# Reviewing a minibinder against an archaeal GyrI-like protein

A tryptophan stands out at one edge of this site, in a short helix just before the end of the target chain. From there the surface runs across several strands and a longer helix that carries both acidic and basic side chains. The target is a GyrI-like small molecule binding domain-containing protein from unclassified Euryarchaeota, and the sequence may represent a single domain of it.

Target sequence: MVVVIWKADFDGDEKQLARVNELFEESAKAVGAKVDGPYYPQDASLMYLMWTKAYEDMNRSGRIFLQKATKEKLPITPLRYEIAVTPKEFWGK

Starting 87-residue minibinder: MVEKLARLIKEDSPYLLKTVIDSTKFLYMRVKNGASTPDSVVEAVKGIVPNPELAPIVEEIVKEIKKMNKEELEKFLLELIKLLESN

Predicted complex (target, then binder):
Amino acid sequence: MVVVIWKADFDGDEKQLARVNELFEESAKAVGAKVDGPYYPQDASLMYLMWTKAYEDMNRSGRIFLQKATKEKLPITPLRYEIAVTPKEFWGK
Amino acid sequence: MVEKLARLIKEDSPYLLKTVIDSTKFLYMRVKNGASTPDSVVEAVKGIVPNPELAPIVEEIVKEIKKMNKEELEKFLLELIKLLESN
Repeated sequence: MVVVIWKADFDGDEKQLARVNELFEESAKAVGAKVDGPYYPQDASLMYLMWTKAYEDMNRSGRIFLQKATKEKLPITPLRYEIAVTPKEFWGK
Repeated sequence: MVEKLARLIKEDSPYLLKTVIDSTKFLYMRVKNGASTPDSVVEAVKGIVPNPELAPIVEEIVKEIKKMNKEELEKFLLELIKLLESN
């Protein structure tokens, strides 16, 4: 199990934000992941939480989101992410 | 090849550099522990440099990573961390 905290800047309107939220859900669904958000943190415009089964699912979901958001020219800029994993995903046992 | 990847990462966005360093260190530990698959390293590189204009260069790097065994992956990731942390 992998948990990710995603933070980004966003400089758009409510329609564009709704589309960003849809893309996060679509990208998570594409890899069988769960997403929760948006949250409005003190140090970024947006925050999302995501849970994936495997580490590579997190990478694939993030890439799918960024490719779609870039193609649609959405005004979102990834700032940082934090990753935590279960003992099995960290040690391989 | 690792020097080219480090340069691409530093040029894309300085705001992400610390995050990329931290996640690369985490990926290194997972490879060292035997927890990582080749897919994890390949997907990490593709995600770090998602710019479609750079895709041919990224695919060349991915091809070389796919040829690496565990020891070679460890060395690659350690060198990448060093280059990303250097000025």

All structures here were modelled, and every effect on binding is a prediction rather than a measurement.

At the start, the binder's second helix lay across target Y55, Y81, I83, V85 and E89 to W91, while its third helix faced target E56, N59, R60 and R63. Each mutation was made in the binder and compared with the reference, meaning the best design up to that point.

## L to D at position 16

The binder was changed from L to D at position 16, and what followed for predicted binding was a large enhancement. The loop leucine had rested on target L79. The aspartate lay against target P78 and R80, and its backbone hydrogen-bonded to that of L79. Binder P14 also paired with the L79 backbone and touched target L66, while binder Y15 reached target W6. A small acidic residue beside R80 may have helped the loop settle along the strand. This design became the reference.

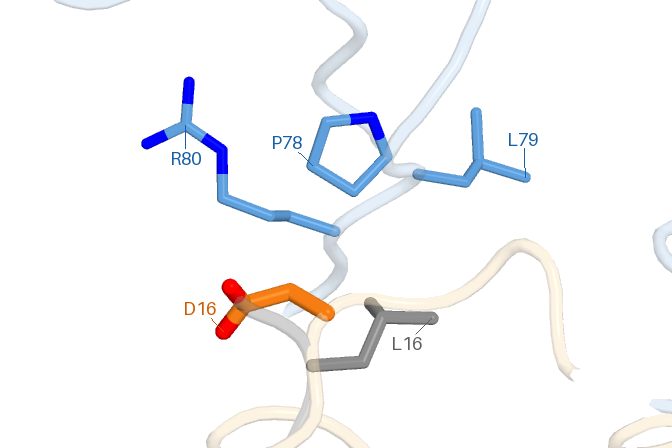
L to D at binder position 16, with the old side chain gray, the new one orange, and target P78, L79 and R80 blue. Each close-up shows one of several predicted models, with close polar atoms joined by dashes; the text counts only contacts that most of the models share.

## S to F at position 23

With S to F at position 23, predicted recognition of the target was much poorer. The serine, in the second helix, had hydrogen-bonded to target Y81. The phenylalanine spread over target Y55, M58, N59, Y81 and I83 but could not make that bond, and binder E43 left target E56 and R60. The ring probably displaced the third helix as well as removing a useful hydroxyl.

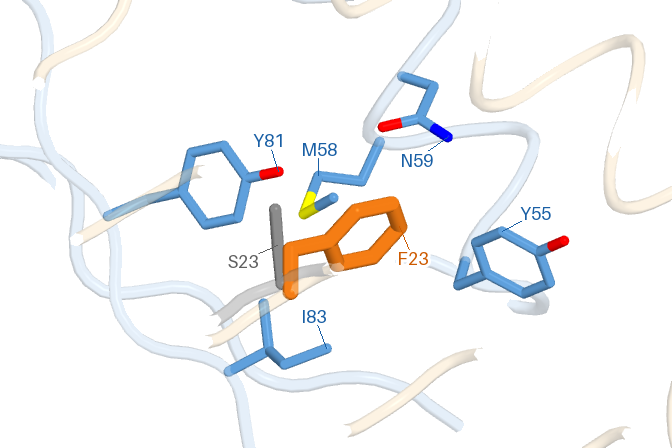
S to F at position 23, with target Y55, M58, N59, Y81 and I83.

## E to F at position 43

Under E to F at position 43, interaction with the target was predicted to be strongly disfavoured. The glutamate, in the third helix, had touched target E56 and R60 and formed a salt bridge with R63. The phenylalanine lay against E56, N59 and R60 without that bridge, and binder P14 lost its backbone bond to target L79. A new salt bridge from binder D16 to target R80 did not compensate.

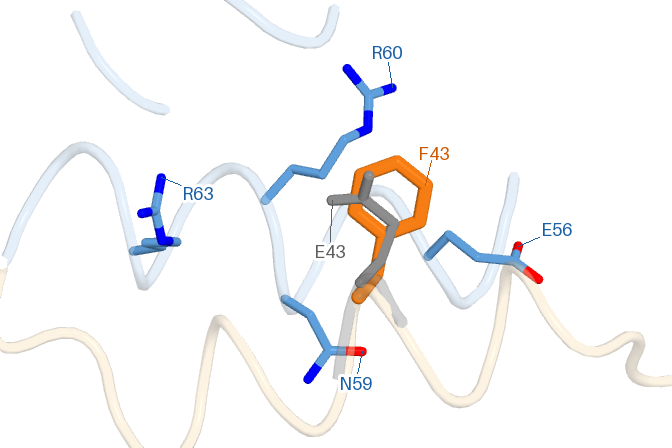
E to F at position 43, with target E56, N59, R60 and R63.

## E to R at position 43

The binder with E to R at position 43 was a far weaker predicted hit than the reference. It could not be placed reliably on the target, so its contacts are unknown. Repulsion is a plausible cause, since a positive charge replaced the acid beside target R60 and R63.

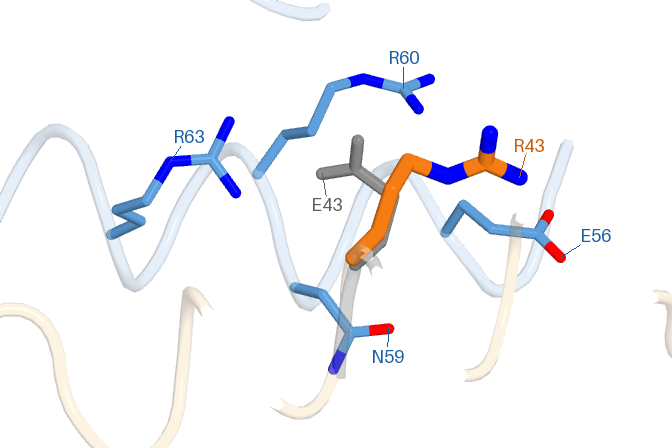
E to R at position 43, overlaid on the earlier design's pose, with target E56, N59, R60 and R63.

## R to H at position 30

The short version for R to H at position 30: much worse predicted binding. The arginine, in the second helix, had leaned on target Y55 and held target E89 through both a salt bridge and a hydrogen bond to its backbone. Histidine kept the hydrogen bond and touched target F90, but lost the bridge and the Y55 contact. Being shorter and mostly uncharged, it probably could not serve the acid as arginine had.

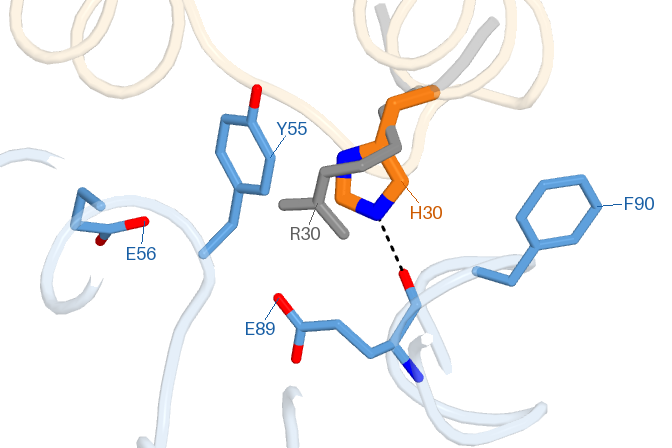
R to H at position 30, with target Y55, E56, E89 and F90.

## T to F at position 19

Binding-wise, the design with T to F at position 19 was predicted to be severely impaired. The threonine, in the second helix, had sat against target R80 and Y81. The mutant gave no dependable model of the complex, so a lack of room for the ring against this strand is only a guess.

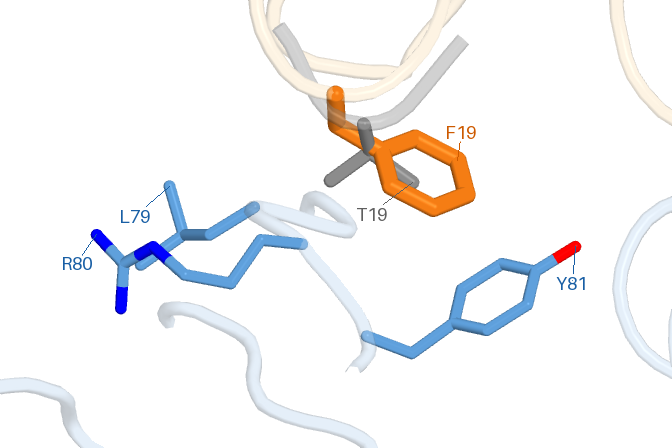
T to F at position 19, with target L79, R80 and Y81.

## R to W at position 30

Changing R to W at position 30 brought a large impairment in predicted binding. Tryptophan preserved the hydrogen bond to the target E89 backbone and covered target Y55, V85 and F90. However, the salt bridge was gone, and binder P14 let go of target L66 and L79. As with histidine, aromatic contact seemed a poor exchange for the charge.

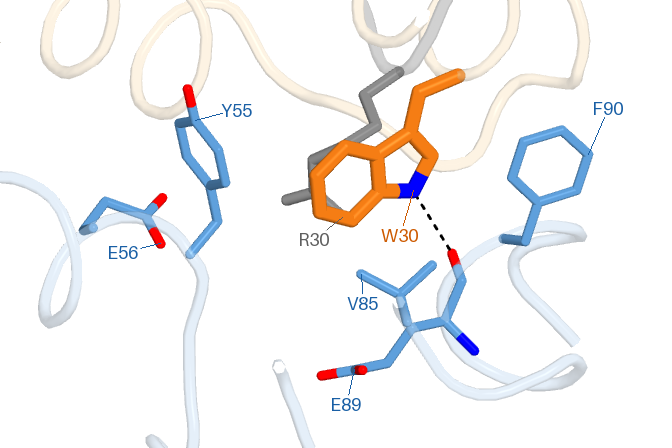
R to W at position 30, with target Y55, E56, V85, E89 and F90.

## E to K at position 43

In the design with E to K at position 43, modelled recognition was much poorer. Lysine still touched target E56 and R60, but the salt bridge to R63 disappeared. Although E56 is acidic, the two target arginines appeared to decide which charge suited this spot.

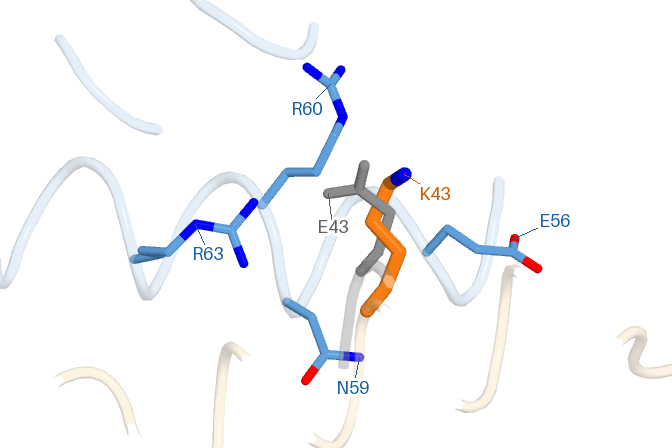
E to K at position 43, with target E56, N59, R60 and R63.

## S to R at position 40

With S to R at position 40, the computed interaction was heavily disfavoured. The serine, in the third helix, had hydrogen-bonded to target E56. Arginine formed salt bridges with target E56 and E89, which looked attractive locally, but binder P14 lost its hold on target L66 and L79. Accommodating the long side chain may have shifted the binder at the expense of that distant loop.

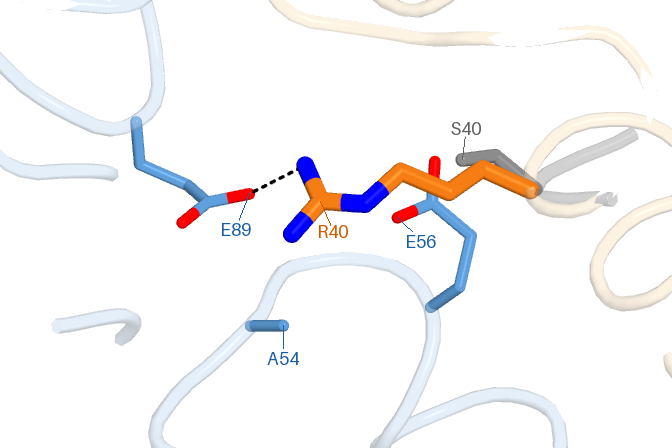
S to R at position 40, with target A54, E56 and E89.

## A to T at position 35

The binder with A to T at position 35 was a stronger predicted hit than the reference. The alanine, in the loop after the second helix, had only grazed target E89 to G92. Threonine hydrogen-bonded to the backbones of E89 and F90 and nestled against both residues and W91. Its short, hydroxyl-bearing side chain seemed well suited to the exposed backbone at this helix end. The design, which retained D16, became the reference.

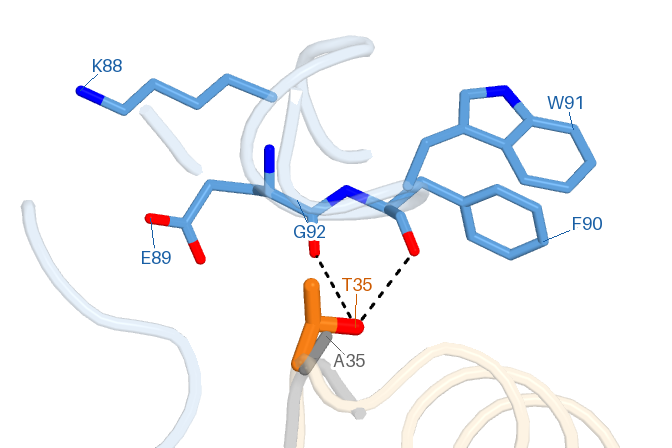
A to T at position 35, with target K88, E89, F90, W91 and G92.

## E to Q at position 43

For E to Q at position 43, the prediction in short was much worse binding. No trustworthy placement emerged. In the current reference, the glutamate touched target E56 and R60 but no longer bridged to R63. Glutamine is nearly the same shape, which suggests that the negative charge mattered even without a direct salt bridge.

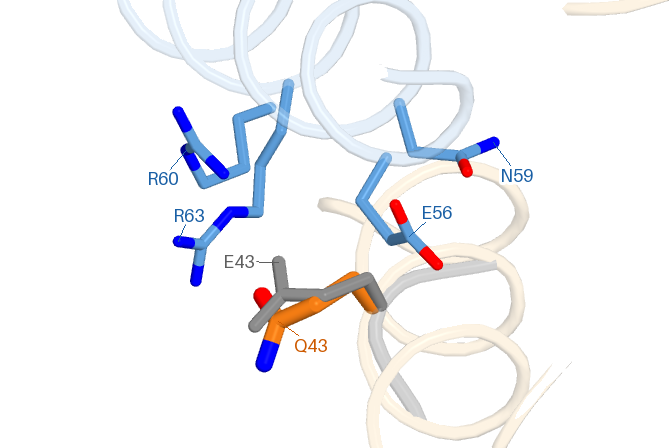
E to Q at position 43, overlaid on the earlier design's pose, with target E56, N59, R60 and R63.

## N to V at position 33

In terms of predicted binding, the design with N to V at position 33 was impaired. The asparagine, late in the second helix, had hydrogen-bonded to the target F90 backbone and touched W91. Valine touched both aromatic residues but offered no side-chain hydrogen bond, and binder T35 lost its bond to target E89. Even beside these rings, a polar partner for the backbone appeared preferable.

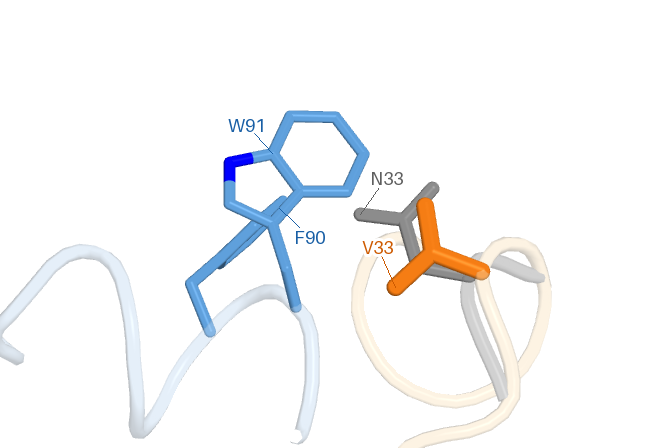
N to V at position 33, with target F90 and W91.

## A to V at position 44

The binder was changed from A to V at position 44, and predicted binding fell sharply. The alanine, in the third helix, had only brushed target N59, whereas valine pressed against target Y55 and N59. The contacts did not explain the loss, though valine's bulk or lower helix propensity could have contributed.

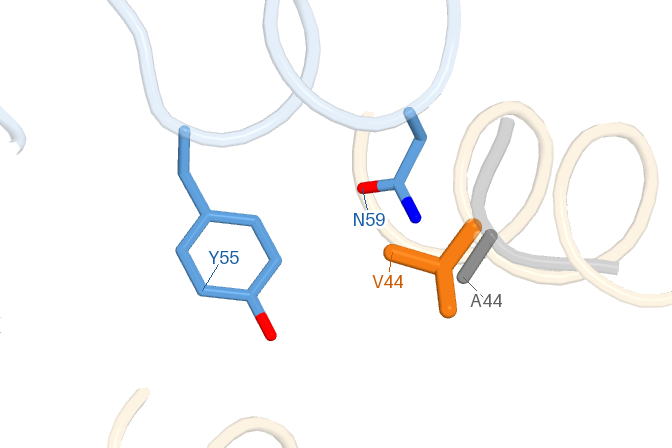
A to V at position 44, with target Y55 and N59.

## D to Y at position 16

With D to Y at position 16, recognition was predicted to be far poorer. Tyrosine kept the backbone bond to target L79 and lay against L79 and R80. Yet binder P14 lost target L66 and L79, and binder Y15 lost target W6, undoing gains that had arrived with aspartate. Like the original leucine, a larger uncharged residue seemed to seat this loop less well.

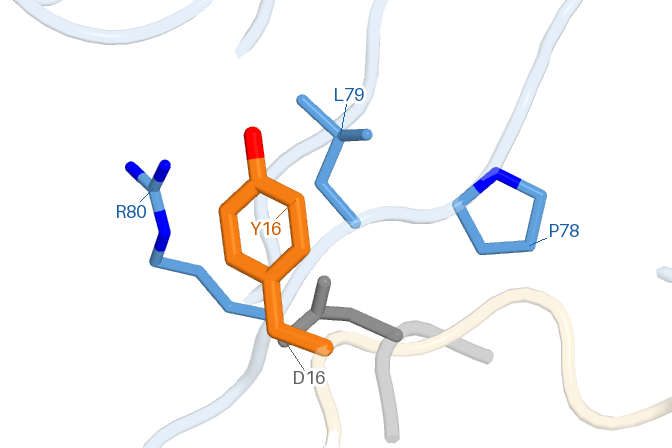
D to Y at position 16, with target P78, L79 and R80.

## T to R at position 35

Under T to R at position 35, the modelled interaction was strongly disfavoured. Arginine gained a salt bridge to target E89 and still bonded to its backbone, but gave up the hydrogen bond to F90 and the contact with W91. Binder R30 also lost its bond to the E89 backbone, perhaps because the two arginines competed for the same partner.

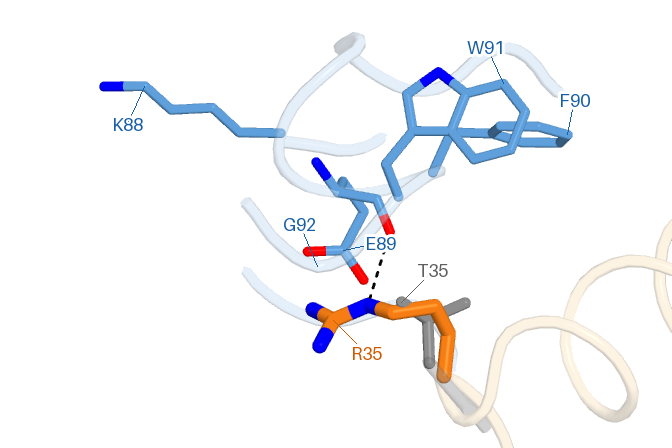
T to R at position 35, with target K88, E89, F90, W91 and G92.

## F to Y at position 26

The binder with F to Y at position 26 was computed to be a much weaker hit than the reference. Both rings, projecting from the second helix, touched target Y55, I83, V85 and F90, although binder T35 lost its hydrogen bond to target E89 in the mutant. So small a change in contacts hardly explained the result. Burying a hydroxyl in this hydrophobic patch may have been costly.

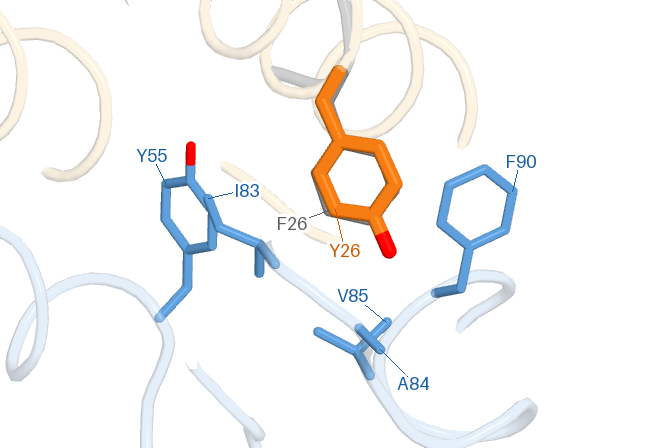
F to Y at position 26, with target Y55, I83, A84, V85 and F90.

## E to K at position 43, with T35 present

The short version for E to K at position 43, now made alongside T35: far worse predicted binding. This time the complex could not be modelled with confidence. The result again fitted a preference for an acid near target R60 and R63.

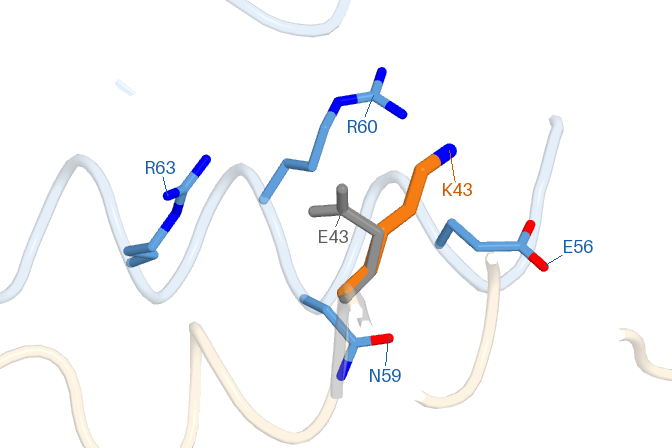
E to K at position 43, overlaid on the earlier design's pose, with target E56, N59, R60 and R63.

## P to E at position 50

Binding-wise, P to E at position 50 was predicted to impair the design. The loop proline had rested on target R63 and L66, with its backbone hydrogen-bonded to Q67. Glutamate touched all three and bonded to Q67 through its side chain instead, but formed no salt bridge with R63. Proline's rigidity may have been worth more than the added charge.

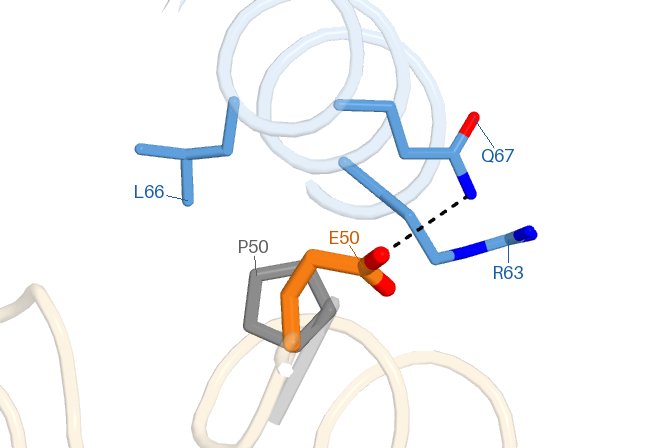
P to E at position 50, with target R63, L66 and Q67.

## R to Q at position 30

Replacing R with Q at position 30 led to a large impairment in predicted binding. Glutamine kept the hydrogen bond to the target E89 backbone but lost the salt bridge, and neither it nor binder F26 touched target Y55. Every replacement here had preserved that hydrogen bond and given up the bridge, pointing to arginine's charge as the likely missing feature.

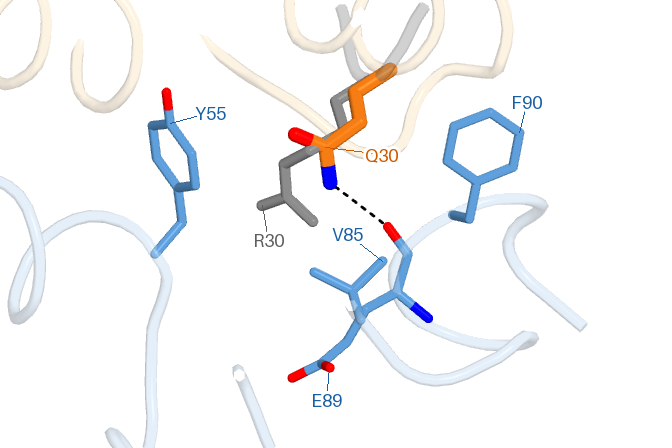
R to Q at position 30, with target Y55, V85, E89 and F90.

## The resulting design

The best design combined L to D at position 16 with A to T at position 35. Its predicted binding was far better than that of the starting binder, and its interface was modelled with confidence.

Final sequence: MVEKLARLIKEDSPYDLKTVIDSTKFLYMRVKNGTSTPDSVVEAVKGIVPNPELAPIVEEIVKEIKKMNKEELEKFLLELIKLLESN

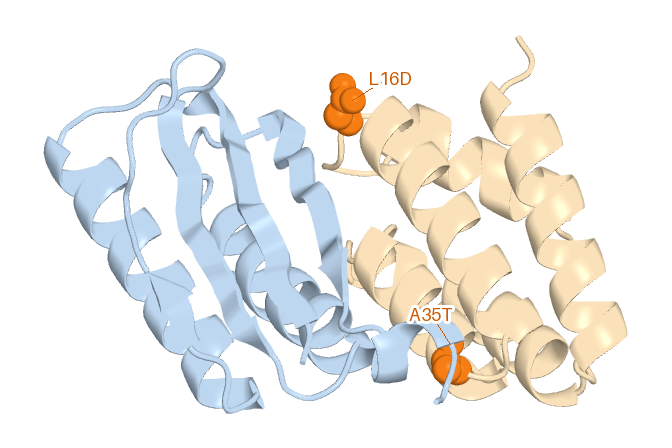
The whole final complex, with the target pale blue, the binder pale orange, and side chains that differ from the start shown as orange spheres.

## What the predictions favour at this site

The predictions favoured a binder that engaged exposed target backbone at both ends of the site. At target L79, that meant a loop pairing through binder P14 and D16, with a small acidic side chain at position 16. At target E89 and F90, it meant compact hydrogen-bonding side chains, binder N33 and T35.

Between these anchors, the models preferred binder F26, without a hydroxyl, in the hydrophobic patch of target Y55, I83, V85 and F90. They favoured binder R30 opposite target E89, and binder E43 near target R60 and R63. Small residues suited binder positions 19, 23, 40 and 44, with serines hydrogen-bonding to target Y81 and E56, and proline suited position 50.

The changes to avoid were enlarging those small residues, removing the charge at position 30, and neutralising or reversing it at position 43. Extra aromatic contact or a new salt bridge was no assurance of better predicted binding, and often came with the loss of a hydrogen bond elsewhere in the interface.